User: The target is an acyl dehydratase from Actinomycetes.

Target sequence: MAHRSPRGMYFEDFEVGWQLDSATRPLTGEVLREFADLTGDRNPLHSAETSGDGGFGRPIAHGVLGMALAIGLIEETGVHEGTTIAMVGLTDWRFRHPVFVGDVLSAHMTVVAKRVSTTDPARGVLTRRLELRNHARVVVQDGTTVLLVRRRPSSGRWPWTRGRPLTADLGPTDAEQPAGQHARPQRPEVP

Starting nanobody, numbered sequentially like the target: QVQLVESGGGSVQAGGSLRLSCAASGNISSVYAFGWFRQAPGKEREGVAALFTEDGYTYYADSVKGRFTVSLDNAKNTVYLQMNSLKPEDTALYYCAAMRSSSWFLNFGVGAFDYWGQGTQVTVSA

The predicted pose of the binder on its target:
């Protein structure tokens, strides 16, 4: 069953309620070892080689590795290829069940909200609910991510229908948006 | 505080079945997961099966998958371990355990379980 998704979707291409399934990915001991080396979190719970798990005979993934895998599985679908500006928020991430080496993982995305950015109308704000699922279709982690996504540029060949055509590839720019905000703001910069 | 009392252990010949029970009392609403662990003589305590209370999801050690079934009767606050096709290697002291916190994402072994029963012996003869 082929899971082909649109690639490089702009803000306008998403609708609230739209859903997407990723491909699957088996979780290996090598992945856990690499994540431990990368982050420095070498807690023995995450390695069968260091033993001491005292548990069910297989290491468990770092909780945050599951979160990173969910995001990565969705990125691999290509739906945000070239159109993601930034992830600007992650909220209410829950660790519902342990994720064991040998589990086969996939991610599910639902678009739960969208709005045009108030600071730069060339950008959209996309709110996504992500679920990390195992091979039994059990949701083992879930949470909400907020992306800043490019809006569809104006067509470059339309100049004659509306006079001067200058905005086909306009990127956001705004020396004003980030003004006065870097040096130790007293209040949160974000809503 | 949660109290756990196991029962149902005994002796059986290989190929037989036993059902263990774990009566739970106290602040049961705070329990995130129940687990069954076992300890054979000279060995470390190891996980056998677990049941997550919110959604009923179950997990089994590879050595018992397909032979053992964990379940929960919410009306009686009792966790069961149905053990079928028993082998001499299953001989051990079996413990019921409860986990009150979702911090298990850092540890899902003996150290993650906060409350323990006294254990019930299972002996499987060849």
């Amino acid at each position: 069953m082929a899971h082909r998704s649109p690639r490089g979707m702009y803000f306008e291409d998403f609708e609230v309620g739209w859903q997407l399934d990723s491909a699957t990915r088996p979780l290996t001991g090598e992945v856990l070892r690499e994540f431990a080396d990368l982050t420095g979190d070498r807690n023995p719970l995450h390695s069968a080689e260091t033993s001491g798990d005292g548990g069910f005979g297989r290491p468990i993934a770092h909780g945050v590795l599951g979160m990173a895998l969910a995001i990565g599985l969705i990125e691999e679908t290509g739906v945000h290829e070239g159109t993601t500006i930034a992830m600007v928020g992650l909220t209410d991430w829950r660790f519902r069940h342990p994720v064991f080496v040998g589990d086969v993982l996939s991610a599910h995305m639902t678009v739960v909200a969208k709005r045009v950015s108030t600071t730069d109308p060339a950008r959209g704000v996309l709110t996504r609910r992500l679920e990390l699922r195992n091979h039994a279709r059990v949701v083992v982690q879930d949470g909400t991510t907020v992306l800043l996504v490019r809006r569809r540029p104006s067509s470059g060949r339309w100049p004659w229908t509306r006079g001067r055509p200058l905005t086909a590839d306009l990127g956001p720019t705004d020396a004003e948006q980030p003004a006065g905000q870097h040096a130790r703001p007293q209040r949160p910069e974000v809503p | 505080q949660v109290q756990l009392v196991e029962s149902g252990g005994g002796s059986v010949q290989a190929g037989g079945s036993l059902r263990l029970s774990c009566a739970a009392s106290g602040n049961i609403s705070s329990v995130y997961a129940f687990g069954w662990f076992r300890q054979a003589p000279g060995k470390e305590r190891e996980g056998v099966a677990a049941l997550f209370t919110e959604d009923g999801y179950t997990y089994y050690a590879d050595s018992v998958k397909g032979r053992f079934t964990v379940s929960l009767d919410n009306a009686k606050n009792t966790v069961y371990l149905q053990m079928n096709s028993l082998k001499p290697e299953d001989t051990a002291l079996y413990y019921c355990a409860a986990m009150r916190s979702s911090s298990w994402f850092l540890n899902f072994g003996v150290g993650a379980f906060d409350y323990w029963g006294q254990g019930t012996q299972v002996t499987v003869s060849a």

Reply: Every structure and binding effect described here is a computational prediction, not a measurement.

User: Suppose the binder takes Tyr57Asp and Val110Thr. What happens to binding?

Reply: It probably weakens. The binder's Tyr57, in CDR2, rests against target His97 and Val138 and hydrogen-bonds to Asn134, while its Val110, in CDR3, touches target Gly54. The mutant has no reliable modelled pose. Aspartate may be too short to replace the ring, but either mutation could contribute.

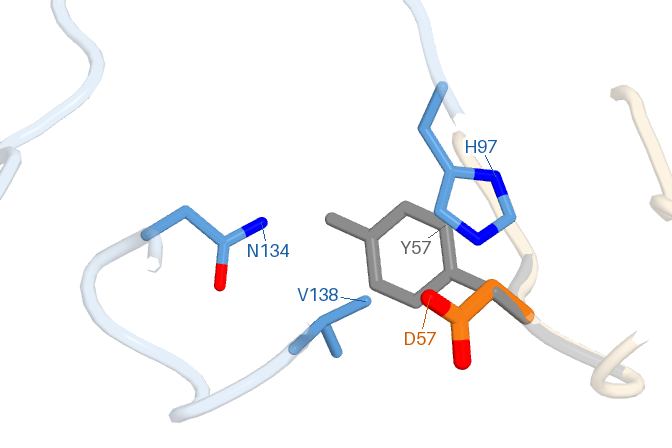
Tyr57Asp overlaid on the earlier pose, with the old side chain gray, the new one orange, and target His97, Asn134 and Val138 blue. Each close-up shows one of several predicted models, with close polar atoms joined by dashes; the text follows the consensus of the predictions, so the two can differ.

User: True or false: relative to the starting design, Glu54Tyr would favor binding.

Reply: False; it is predicted to disfavor binding. The binder's Glu54, in CDR2, only grazes target Arg96, and the mutant cannot be placed with confidence. Tyrosine may forfeit a loose attraction between opposite charges.

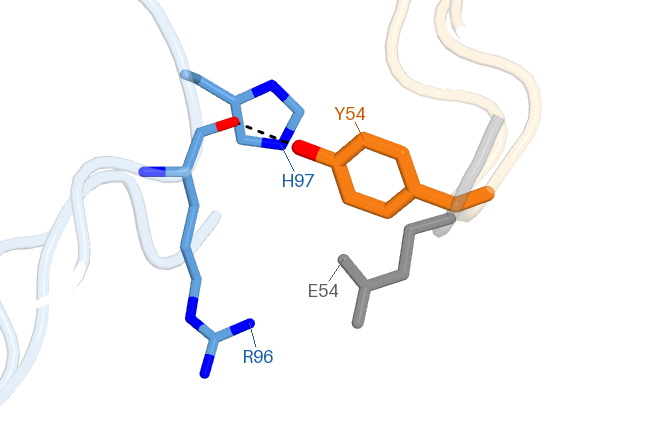
Glu54Tyr beside target Arg96 and His97.

User: Pick the word for the Trp104Met mutant's binding: stronger or weaker?

Reply: Stronger, by prediction, so it becomes the running best. The binder's Trp104, in CDR3, lies across target Phe95, Arg96, His97 and Pro98, whereas methionine touches only Phe95. Lost contacts do not explain a gain, though a flexible hydrophobic chain may fit this loop more easily than a rigid indole.

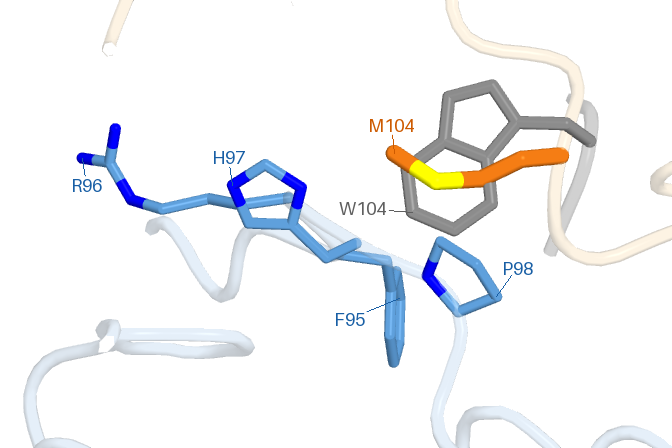
Trp104Met with target Phe95, Arg96, His97 and Pro98.

User: Is Asp55Ala worth synthesizing if my goal is tighter binding?

Reply: No, it is expected to bind far worse. The binder's Asp55, in CDR2, hydrogen-bonds to target His97, which alanine's methyl group cannot do. No dependable pose emerges, suggesting that this bond helps anchor the loop.

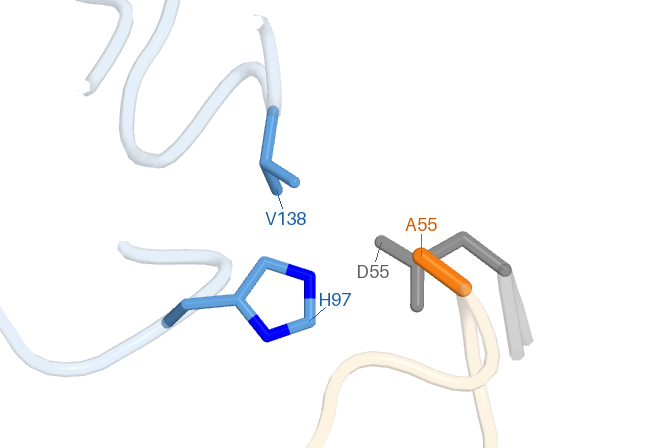
Asp55Ala near target His97 and Val138.

User: Can Tyr57Glu with Leu106Trp be regarded as beneficial for engaging the target?

Reply: No, the pair is predicted to be highly detrimental, and its placement is uncertain. Glutamate removes the binder ring that covers target His97 and Val138. In CDR3, binder Leu106 merely brushes target Leu45, and tryptophan adds considerable bulk there. Lost packing, crowding or both could be responsible.

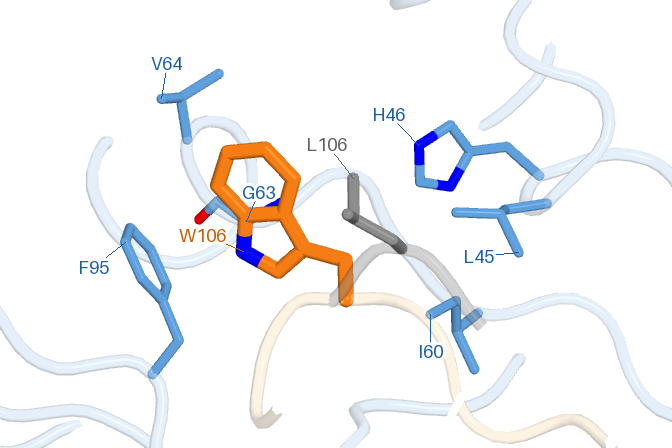
Leu106Trp among target Leu45, His46, Ile60, Gly63, Val64 and Phe95.

User: Suppose Tyr57Ser and Gly109Ile go in together. How does binding respond?

Reply: It is predicted to weaken sharply, with no trustworthy pose. Serine keeps a hydroxyl at binder position 57 but probably cannot reach target Asn134 or replace the ring's packing. The binder's Gly109, in CDR3, skims target Asp53, Gly54 and Gly55, where a branched side chain may lack room. The two effects cannot be separated.

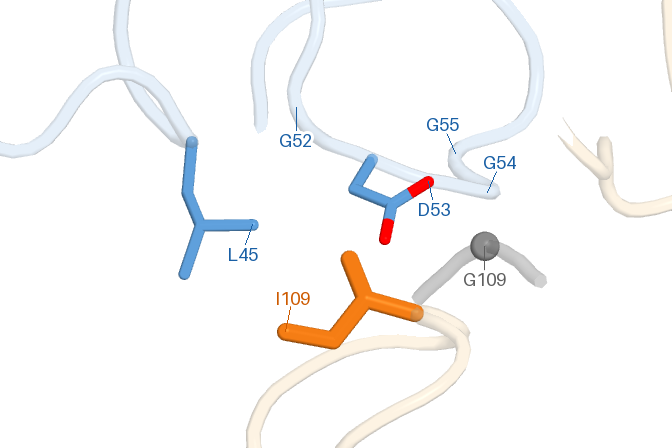
Gly109Ile with target Leu45, Gly52, Asp53, Gly54 and Gly55.

User: True or false: Phe52Ile plus Asp55Asn would improve on the running best.

Reply: False; computed binding is much weaker, and the bound arrangement is unresolved. The binder's Phe52, in CDR2, sits against target His97 and Pro98, and its Asp55 bonds to that same histidine. Isoleucine gives up the flat aromatic face and asparagine the negative charge, either of which may matter around His97.

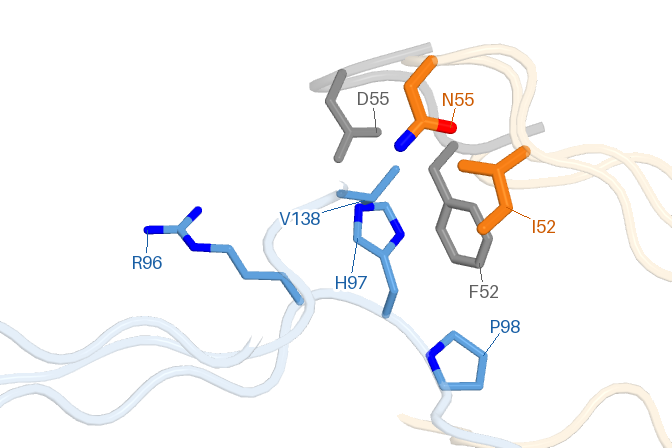
Phe52Ile and Asp55Asn with target Arg96, His97, Pro98 and Val138.

User: Stronger or weaker with Phe108His and Gly109Pro?

Reply: Much weaker in the prediction, which offers no firm pose. The binder's Phe108, in CDR3, nestles among target Phe56, Pro98 and Phe100. Histidine may be too polar for that patch, and replacing the neighboring glycine with proline could restrict the loop's backbone.

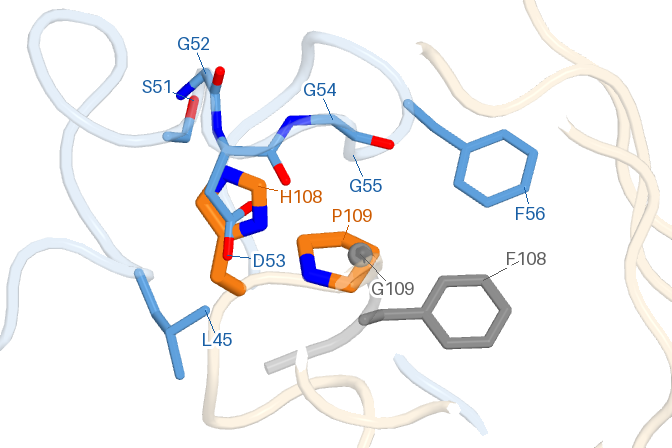
Phe108His and Gly109Pro overlaid on the earlier pose, with target Leu45 and Ser51 through Phe56.

User: Is Tyr32Phe worth making for tighter binding?

Reply: Probably not; predicted binding looks unchanged, so the running best keeps tyrosine. The binder's Tyr32, in CDR1, hydrogen-bonds to the backbone of target Arg96, while phenylalanine leans against that residue instead. Target Gly54 also switches its backbone hydrogen bond from binder Gly47 to binder Val110. These exchanges may roughly cancel.

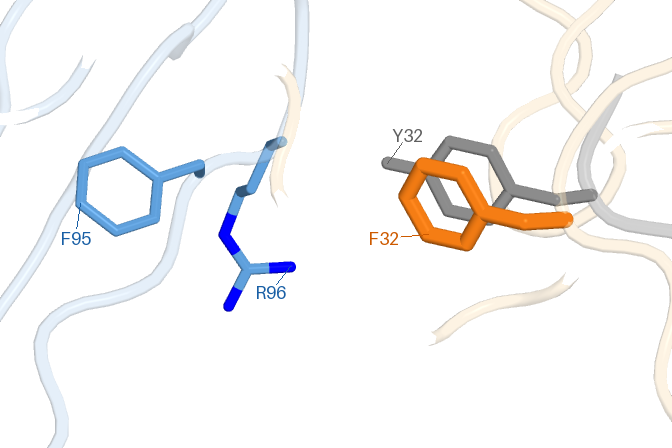
Tyr32Phe beside target Phe95 and Arg96.

User: Do Asp55Gly and Tyr59Phe together count as beneficial?

Reply: No, they are computed to be very harmful, leaving no credible pose. The binder's Tyr59, in CDR2, contacts target Phe56, Arg58 and Phe100 and hydrogen-bonds to Arg58; phenylalanine keeps the ring without the hydroxyl. Glycine removes the binder side chain that bonds to target His97. Given Asp55Ala, that loss could be enough, though it is not isolated here.

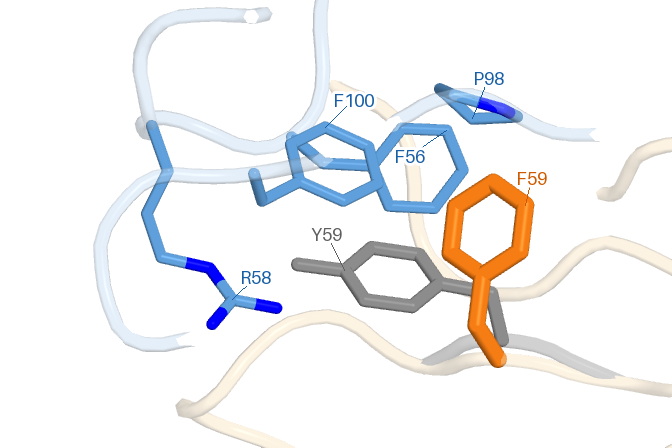
Tyr59Phe overlaid on the earlier pose, with target Phe56, Arg58, Pro98 and Phe100.

User: Suppose Tyr57Asp is introduced alone. What happens?

Reply: Predicted binding falls steeply, and the mutant finds no reliable placement. This time the loss belongs to binder position 57. A short, charged side chain presumably cannot cover target His97 and Val138 while reaching Asn134, as tyrosine does.

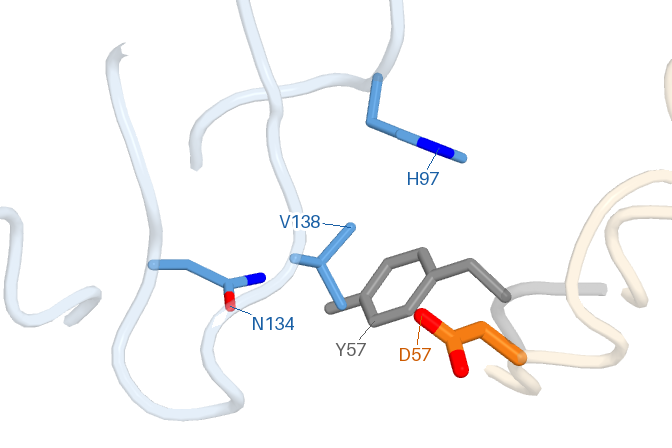
Tyr57Asp with target His97, Asn134 and Val138.

User: True or false: relative to the running best, Tyr59Val with Leu106Asp would favor binding.

Reply: True, and the predicted gain is large. Both join Trp104Met in the running best. Binder Val59 still touches target Phe56 and Phe100 but gives up tyrosine's contacts with target Arg58, which now forms a salt bridge with binder Asp62 in the framework. The smaller side chain may make room for that pairing.

Where binder Leu106 hardly reaches target Leu45, Asp106 meets target His46 and hydrogen-bonds to the backbone of Gly63. It also approaches the like charge of target Asp41, apparently at a tolerable cost. Neither mutation can take the credit alone.

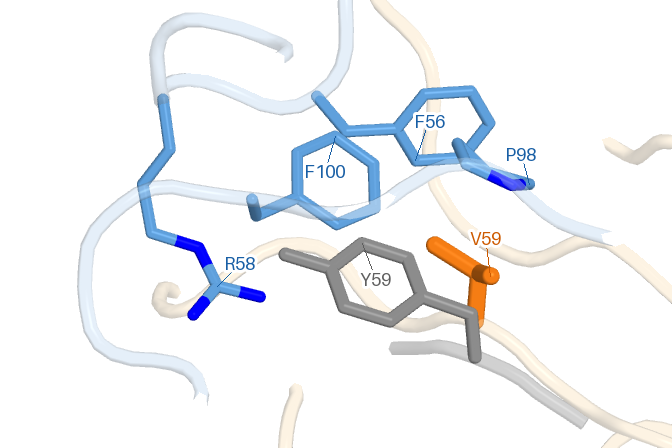
Tyr59Val with target Phe56, Arg58, Pro98 and Phe100.

User: Which word fits Phe108His by itself, stronger or weaker?

Reply: Weaker, by a wide predicted margin. Binder residue 108 leaves target Phe56, Pro98 and Phe100, instead making a hydrogen bond to target Asp41 and a backbone hydrogen bond to His46. The pose shifts, separating binder Phe37 from target Phe56 and binder Met104 from target Phe95. The new polar bonds seem a poor exchange for hydrophobic packing.

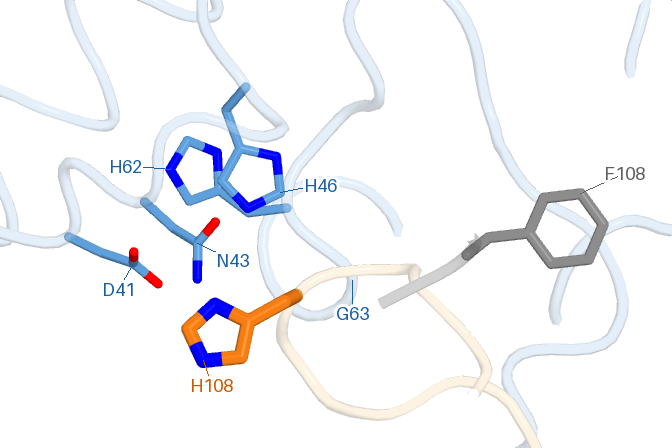
Phe108His, with the earlier binder overlaid on the new pose, near target Asp41, Asn43, His46, His62 and Gly63.

User: Is a mutant with Phe52Tyr and Tyr57His worth synthesizing?

Reply: No, it is expected to bind far worse, and its pose is uncertain. Both original binder rings press on target His97, with Phe52 also meeting target Pro98. The added hydroxyl at 52 might crowd that spot, or the smaller ring at 57 might fall short of target Asn134 and Val138.

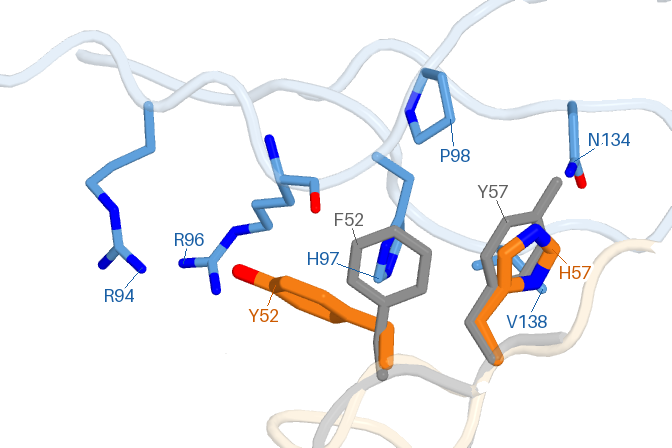
Phe52Tyr and Tyr57His overlaid on the earlier pose, with target Arg94, Arg96, His97, Pro98, Asn134 and Val138.

User: Can Tyr57His alone be regarded as beneficial?

Reply: No, it is predicted to be severely detrimental, again without a convincing pose. Aromatic character alone appears insufficient at binder position 57, where tyrosine's length and hydroxyl may be needed to span target His97, Val138 and Asn134. This could account for the previous result, leaving the effect of Phe52Tyr unknown.

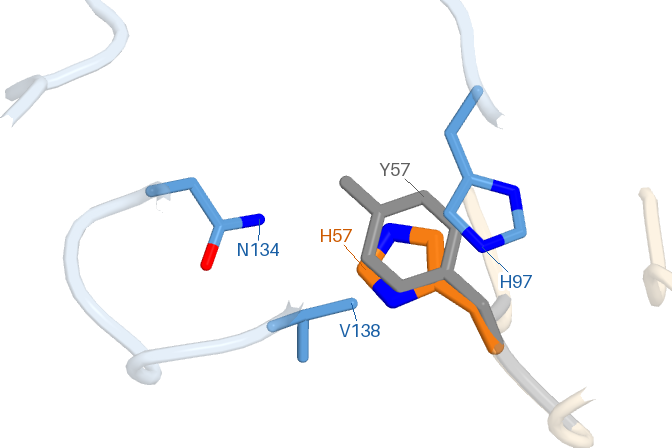
Tyr57His overlaid on the earlier pose, with target His97, Asn134 and Val138.

User: Suppose the binder carries Phe108Tyr. What becomes of binding?

Reply: It probably weakens. In the model, binder Tyr108 keeps target Pro98, adds His97 and hydrogen-bonds to the backbone of Phe95, but leaves Phe56 and Phe100. Binder Tyr60 gains a backbone hydrogen bond to target Arg58, yet binder Phe37 loses target Phe56, and binder Phe105 loses target His97 and Pro98. As with histidine, a more polar ring seems to unsettle the hydrophobic cluster.

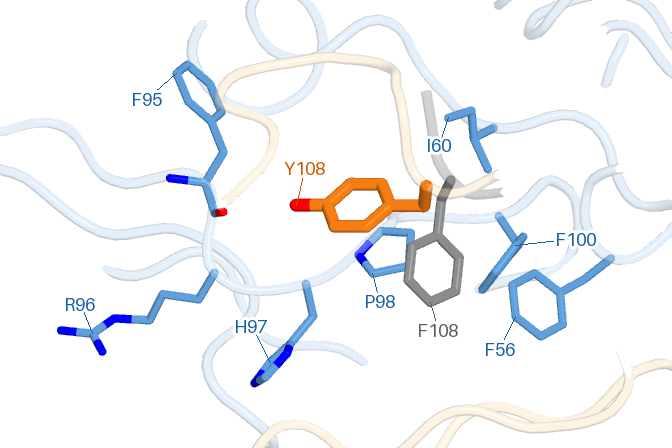
Phe108Tyr among target Phe56, Ile60, Phe95, Arg96, His97, Pro98 and Phe100.

User: True or false: Met99Leu with Val110Ala would favor binding.

Reply: True, according to the prediction, and both enter the running best. Binder residue 99, in CDR3, has no persistent target contact as methionine or leucine. Binder Val110 rests against target Gly54, whereas Ala110 bonds to it backbone to backbone; meanwhile, binder Phe108 loses touch with target Phe100. Alanine may let the backbones approach, and leucine may help indirectly, but their shares are unknown.

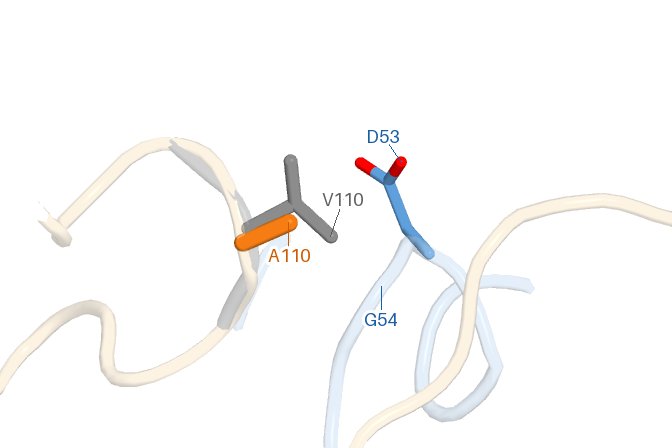
Val110Ala beside target Asp53 and Gly54.

User: Stronger or weaker for Tyr32Trp?

Reply: Weaker, as modelled. The hydrogen bond from binder Tyr32 to the backbone of target Arg96 disappears, and tryptophan makes no lasting contact in return. Phenylalanine loses that bond without a clear penalty, so the trouble may be that the larger ring cannot settle against Arg96.

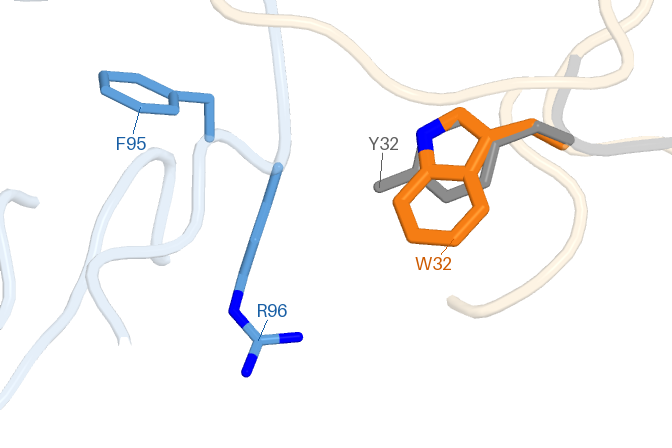
Tyr32Trp beside target Phe95 and Arg96.

User: Which design is best overall?

Reply: The one carrying Tyr59Val, Met99Leu, Trp104Met, Leu106Asp and Val110Ala. It is predicted to bind far better than the starting nanobody, with a confidently modelled interface.

Its sequence: QVQLVESGGGSVQAGGSLRLSCAASGNISSVYAFGWFRQAPGKEREGVAALFTEDGYTVYADSVKGRFTVSLDNAKNTVYLQMNSLKPEDTALYYCAALRSSSMFDNFGAGAFDYWGQGTQVTVSA

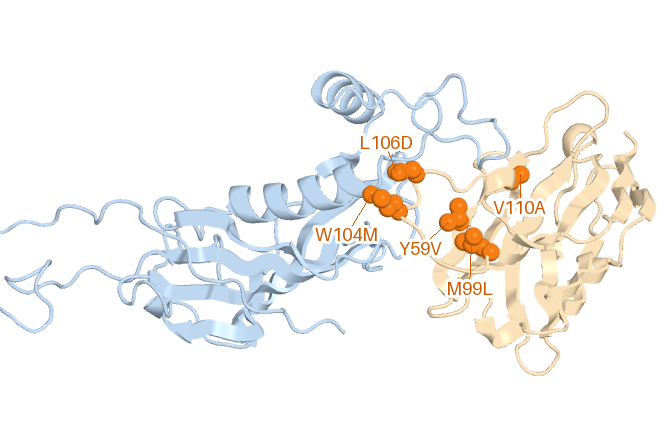
The whole final complex, with the target pale blue, the binder pale orange and the side chains that differ from the start as orange spheres.

User: What does this target want from a binder?

Reply: The predictions favor aromatic packing and well-placed hydrogen bonds around target His97 and Pro98. The clearest requirements on the binder are Asp55 bonding to target His97, Tyr57 reaching across to target Val138 and Asn134, and a nonpolar Phe108 against target Phe56 and Pro98. Binder Phe52 and Phe105 also cover target His97 and Pro98, though neither is tested alone.

Elsewhere they favor less bulk, such as methionine over tryptophan at binder position 104, which ends up against target Val64 and Phe95. On evidence from paired mutations only, they also favor a compact hydrophobic residue at binder 59, a hydrogen-bond acceptor at binder 106 facing target Gly63, and a small residue at binder 110 beside target Gly54. Binder position 32 accepts tyrosine or phenylalanine.

In the binder, the predictions argue against tryptophan at 32, tyrosine at 54, stripping Asp55 of its carboxylate, shortening Tyr57, and making the ring at 108 more polar, even when that adds hydrogen bonds.